Designing a nanobody against radial spoke head 1 homolog

The target is radial spoke head 1 homolog, a component of the radial spokes in motile cilia. The site is a surface made mostly of beta strands, with neighboring loops.

Target sequence: MSDVGSEDFDDDQGYLGEYEGDRNEAGERHGVGRAVLPNGDTYQGMYENGKRSGQGTYRFKNGARYIGEYYQNLKHGHGIFYYPDGSKYEGSWVDDQRQGHGLYTYPNQDTYEGEWLHHQRNGQGIYHYNDTGSRYMGTWVMGKMESAGEFIHLNHRYQGNFLNNNPSGPGKYVFEIGCEQHGEYLQVDQDRADADEDDIVSTMVLKWKPKAVTGLSLWTPAKDPSSDGEGLASADEKGGSEPPAPET

Starting binder, a 124-residue nanobody: QVQLVESGGGLVQAGGSLTLSCVASGRTYSIGATGWFRQAPGKEREFVAAISLSGSSTNYADSVKGRFTISRDDAKNTVYLQMNSLKPEETAVYYCAAGRFYLGFTREDGIDYWGQGTQVTVSS

Backbone model:
Amino acid sequence: MSDVGSEDFDDDQGYLGEYEGDRNEAGERHGVGRAVLPNGDTYQGMYENGKRSGQGTYRFKNGARYIGEYYQNLKHGHGIFYYPDGSKYEGSWVDDQRQGHGLYTYPNQDTYEGEWLHHQRNGQGIYHYNDTGSRYMGTWVMGKMESAGEFIHLNHRYQGNFLNNNPSGPGKYVFEIGCEQHGEYLQVDQDRADADEDDIVSTMVLKWKPKAVTGLSLWTPAKDPSSDGEGLASADEKGGSEPPAPET
Amino acid sequence: QVQLVESGGGLVQAGGSLTLSCVASGRTYSIGATGWFRQAPGKEREFVAAISLSGSSTNYADSVKGRFTISRDDAKNTVYLQMNSLKPEETAVYYCAAGRFYLGFTREDGIDYWGQGTQVTVSS
């Protein structure tokens, strides 16, 4: 879906466009206008000296649309892009690219809000998993969770380092009652013994190696811990699914 | 569900400084941004500043840019508003606010939780 949202331009010499609106003294589109482009897309908004510049709305034939700022025919400034699959991006645009601070809402209602560079999640950002209410907060590099980060769940959190969307190296689980389990995630290769295919499926499995428990409170009989016991030592808990890549 | 408690308001002379604090408690896992609004007597409540949960993004009303600084202390679950070079027209009740998203925080309809407010009075 990389071509979804590509805009047509009125300077295409092979097609006739239609225009209703103001013009400057040179006869160029200028001020408020409405255009039907040769490919059937529409634009309504500001022009400056023949180019879309200022506020405008661009509607694609495929149902996508952009509502926001333009500079010299390029999405530039604040804008909202609605994708055909029902997802959307609202935020900063630099020269037709999602860049700066932005909020992406996925079709499943997951969200990413944070920094963007060249259409990718990049910098600090928060991913929200709609089904569980869990969140990832941390560093993103080229669309992937990297370096320092934290998974936040209802009754516990994981704080550590990430590589290629996976927890890696030292980290800790922090539980609502204040108990912490320190350890590290290790990446090991593991063949699936129950695979029925013609070739062996080699999988990379993340294993949590606990090392220490700190911050234990004195137990009292009238208090129920809110911790999920499986979250304390689950060897395969990655802290959620890899977030989907945004459409470009 | 989420409680926001402001502190640090008071009386200050024009040109002076004041730091406001906002402590969040309760089920804060749904908050993505925290910030400040203010309401002067007889006026509508207006946006002042916001900071994203990660701390990576901040936004300010044009009238306060360069004089006010918003920051957060994750260990204390506290957001601060440092106000410098205060003017008499900045006399208002200052409200801590929290919402799910940083984007669109400048409008009241993006706010899910409000504090009770703290009075700031700037004398001439």

Numbering runs sequentially along each chain, without an antibody scheme. All structures and effects come from comparing computed models, and none is measured. Each mutant is built on the baseline, the best design so far.

Would Leu53Phe + Arg100Trp + Leu103Gln make the binder hold on more firmly? In CDR2, Leu53 rests on target Ile126 and Met137. In CDR3, Arg100 hydrogen-bonds to target His128, and Leu103 lies against target Glu90 and Leu103. No, the predicted hold is less firm. The mutant cannot be placed reliably, so no single change can be blamed.

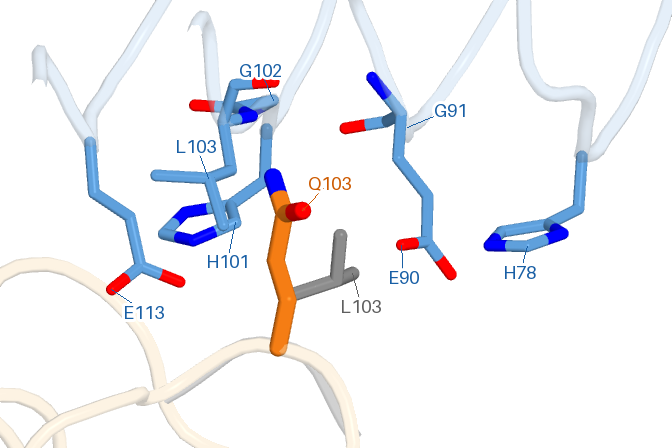
Leu103Gln near target Glu90, His101 and Leu103, with the old side chain gray, the new one orange and target residues blue. Dashes in these pictures mark polar contacts in a single prediction; the description keeps to bonds found in a majority of the models.

Which way does Leu103Phe alone shift affinity? Besides its side-chain packing, binder Leu103 makes a backbone hydrogen bond to target Glu113. Downward; predicted affinity drops. No dependable pose emerges, but a rigid ring may fit poorly where branched leucine sits.

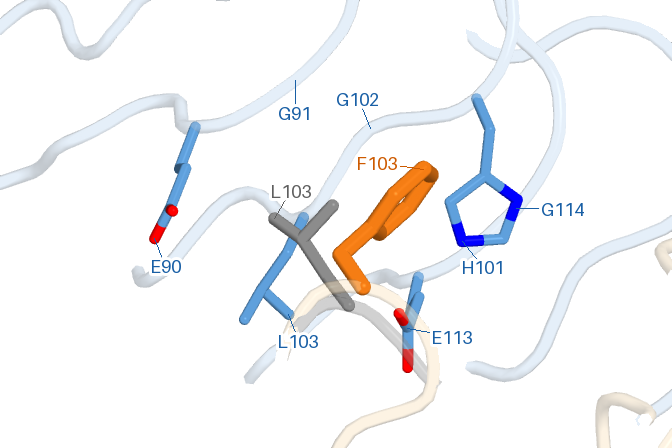
Leu103Phe near target Glu90, Leu103 and Glu113.

Should I expect Tyr29Trp + Ser57Gly + Tyr102Glu to boost binding? In CDR1, Tyr29 touches target Leu154 and bonds through its backbone to Arg135. Binder Ser57 hydrogen-bonds to target His101, on which binder Tyr102 also leans. No, expect a decline. The pose is uncertain, though losing both side chains that meet His101 could matter.

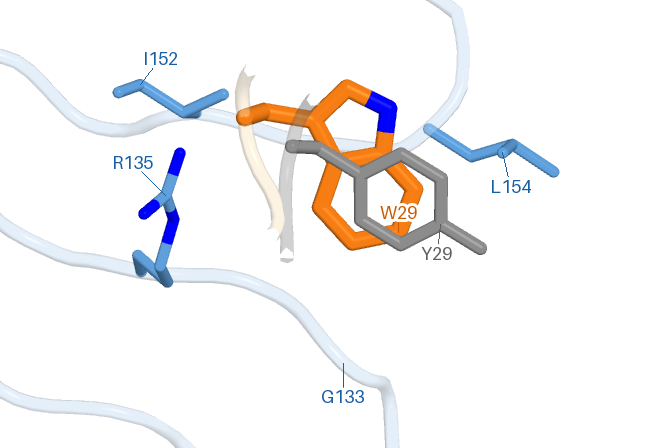
Tyr29Trp near target Arg135, Ile152 and Leu154.

True or false: does Leu53Asn weaken the binder? Leu53 covers target Ile126 and Met137. True, predicted binding is weaker. There is no trustworthy pose, but polar asparagine is probably a poor partner for two greasy side chains.

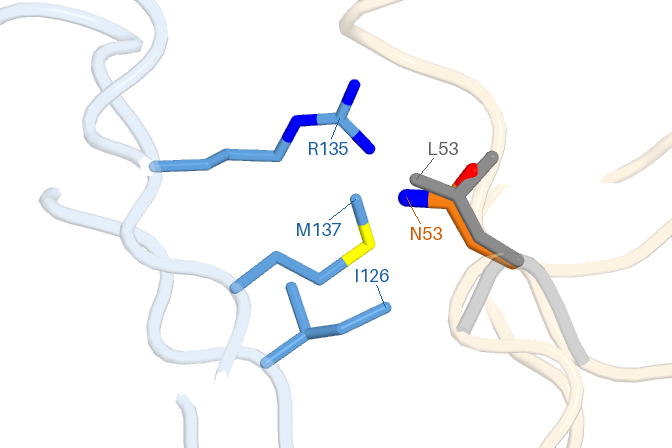
Leu53Asn near target Ile126, Arg135 and Met137.

Is Tyr29His + Ser56Glu likely to make the binder stickier? Tyr29 sits against target Leu154, while Ser56 in CDR2 grazes target Glu115 and Gln124. No, likely less sticky. The binder's placement is unresolved; repulsion between the new glutamate and Glu115 is one possibility.

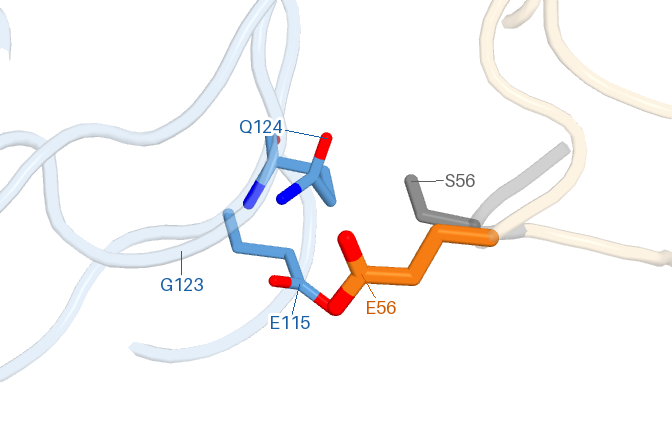
Ser56Glu near target Glu115 and Gln124.

Had the binder carried Leu53Trp + Arg100Gln + Phe101Ile, would it hold on more firmly? Leu53 meets target Ile126 and Met137, Arg100 bonds to target His128, and Phe101 covers target Leu103, Thr111 and Glu113. Yes, far more firmly in the prediction, and this becomes the baseline. Trp53 spreads across target Gln124, Gly125, Ile126 and Met137, while Gln100 and Ile101 make only glancing contact. Binder Leu103 adds target His101 and Gly102, Tyr29 trades Leu154 for Arg157, and Tyr29 and Ile31 lose their backbone bonds to Arg135. The broad tryptophan ring plausibly helps, though it is not tested alone.

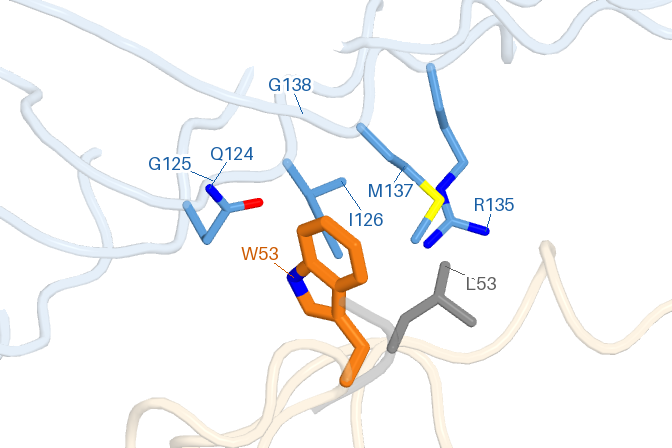
Leu53Trp near target Gln124, Gly125, Ile126 and Met137.

In which direction does Trp53Arg + Ser57Thr move affinity? Trp53 covers the target patch around Ile126 and Met137, and Ser57 bonds to target His101. Sharply downward, by prediction. No reliable pose is found, but charged arginine seems a poor substitute on this largely nonpolar patch.

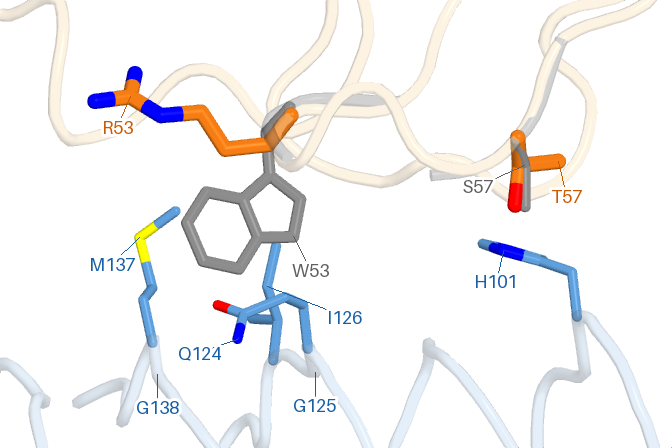
Trp53Arg + Ser57Thr near target His101, Ile126 and Met137.

Should I expect a boost from Ser56Arg + Ile101Ser + Tyr102His? Ser56 touches target Glu115, Ile101 brushes target Leu103 and Glu113, and Tyr102 leans on target His101 with its backbone bonded to Glu113. No, expect a steep decline. Arginine might seem to suit Glu115, but without a credible pose the three effects cannot be separated.

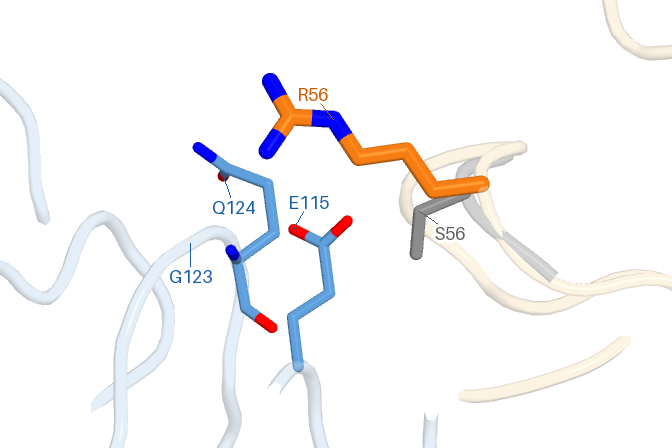
Ser56Arg near target Glu115 and Gln124.

True or false: does Tyr29Ile + Ile101Leu + Leu103Arg weaken binding? Tyr29 rests on target Ile152 and Arg157, Ile101 skims target Leu103 and Glu113, and binder Leu103 nestles among target Glu90, His101, Gly102 and Leu103. True, predicted binding is much weaker. The pose is in doubt; losing the tyrosine ring or burying a charge at position 103 could be responsible.

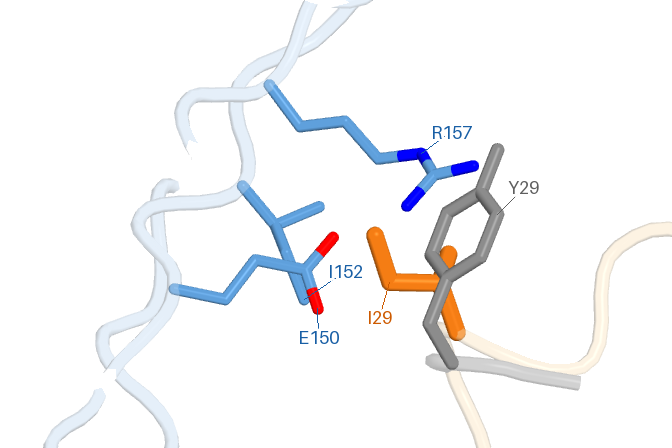
Tyr29Ile near target Glu150, Ile152 and Arg157.

Is Tyr102Gln + Leu103Phe likely to make the binder stickier? Both original residues touch target His101 and make backbone bonds to Glu113. No, likely far less sticky. The model offers no firm placement, but Leu103Phe already fared poorly alone, and glutamine removes a ring from beside His101.

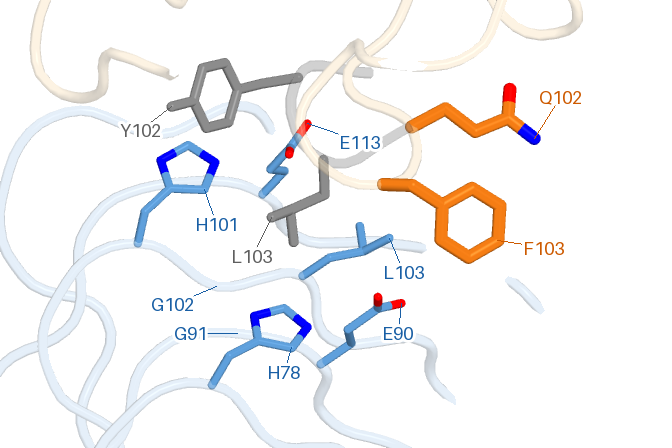
Tyr102Gln + Leu103Phe near target Glu90, His101, Leu103 and Glu113.

Would Ser30Tyr + Ile101Leu give a firmer hold? The backbone of Ser30 in CDR1 bonds to target Arg135, and Ile101 only brushes target Leu103 and Glu113. Yes, the predicted hold is firmer, and both changes join the baseline. Tyr30 reaches target Ile152, and Leu101 settles against target Leu103 and Glu113. Either may help by covering more surface, which suggests that Ile101Leu was not the trouble in its earlier combination.

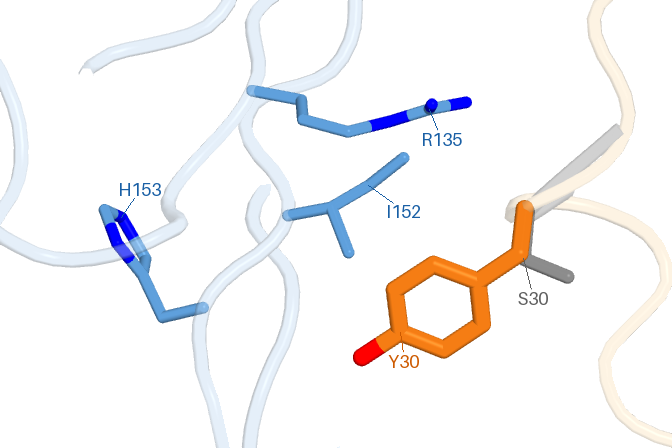
Ser30Tyr near target Arg135, Ile152 and His153.

Which way does Gly104Arg shift affinity? Gly104 in CDR3 has no lasting contact with the target. Upward; predicted affinity rises, and the change is kept. Arg104 forms a salt bridge with target Glu90, which apparently outweighs having the positive target Lys88 nearby.

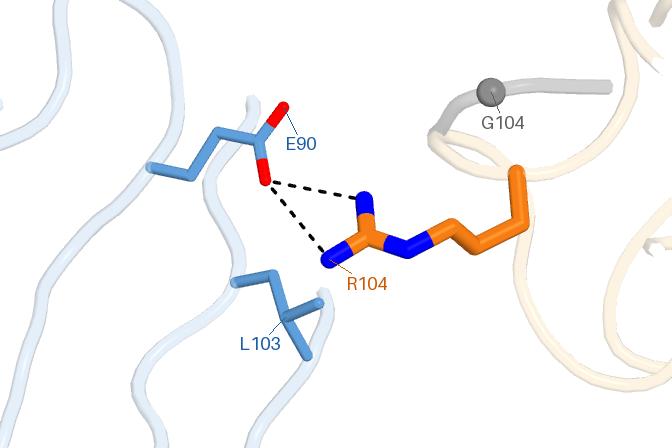
Gly104Arg near target Glu90 and Leu103.

Should I expect Ser56Ala to boost binding? Ser56 sits against target Glu115. No, expect essentially no change, and the baseline keeps serine. Alanine makes the same contact, so the hydroxyl seems to add little.

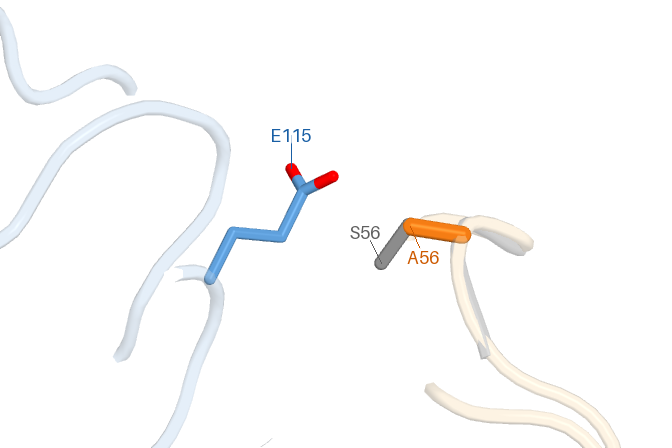
Ser56Ala beside target Glu115.

True or false: does Ile31Leu + Trp53Leu + Ser54Tyr make a weaker binder? Ile31 grazes target Ile126, Arg135 and Met137, Trp53 spans that strand surface from Gln124 to Gly138, and Ser54 touches target Gln124. True, it is predicted to be much weaker. Leu31 remains marginal, Leu53 makes no stable contact, and Ser56 leaves target Glu115. Tyr54 gains target His101, Gly114, Ile126 and a hydrogen bond to Glu113, yet these probably cannot make up for the lost tryptophan.

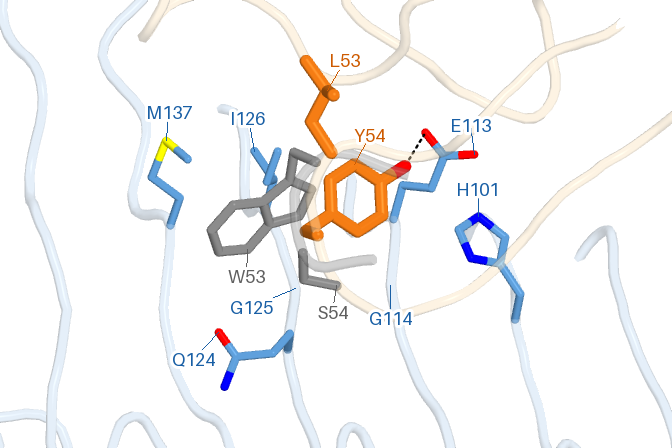
Trp53Leu + Ser54Tyr near target His101, Glu113, Ile126 and Met137.

The best design overall carries Ser30Tyr + Leu53Trp + Arg100Gln + Phe101Leu + Gly104Arg. It has a confidently modeled interface and is predicted to bind far better than the start.

Final sequence: QVQLVESGGGLVQAGGSLTLSCVASGRTYYIGATGWFRQAPGKEREFVAAISWSGSSTNYADSVKGRFTISRDDAKNTVYLQMNSLKPEETAVYYCAAGQLYLRFTREDGIDYWGQGTQVTVSS

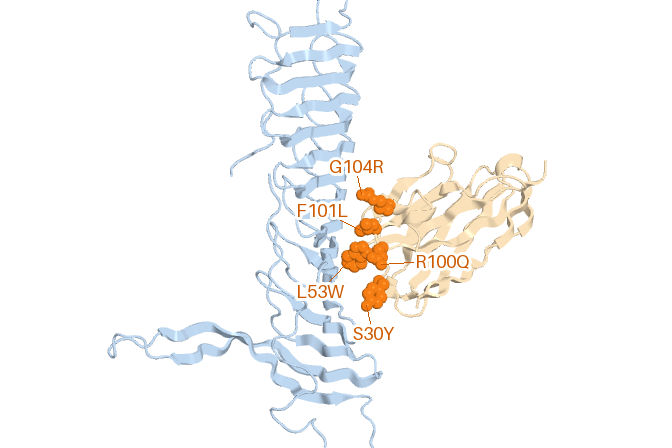
The final complex, with the target pale blue, the binder pale orange and side chains that differ from the start as orange spheres.

What does this target want from a binder? The predictions favor a broad aromatic side chain at binder position 53, with tryptophan covering target Gln124, Gly125, Ile126, Met137 and Gly138. In CDR3 they favor leucines at 101 and 103 against target Leu103, Tyr102 on target His101, and a positive charge at 104 for target Glu90. The backbones of binder residues 102 and 103 bond to target Glu113.

In CDR1, the favored design sets Tyr29 and Tyr30 against target Ile152, while the unvaried Arg27 pairs with target Glu176. In CDR2, Ser57 bonds to target His101, and either serine or alanine serves at 56.

The predictions most directly discourage asparagine at binder position 53 and phenylalanine at 103. Arginine at either position, charges at 56, and replacing Tyr29, Ser57 or Tyr102 also look unfavorable, though these were tried only alongside other changes.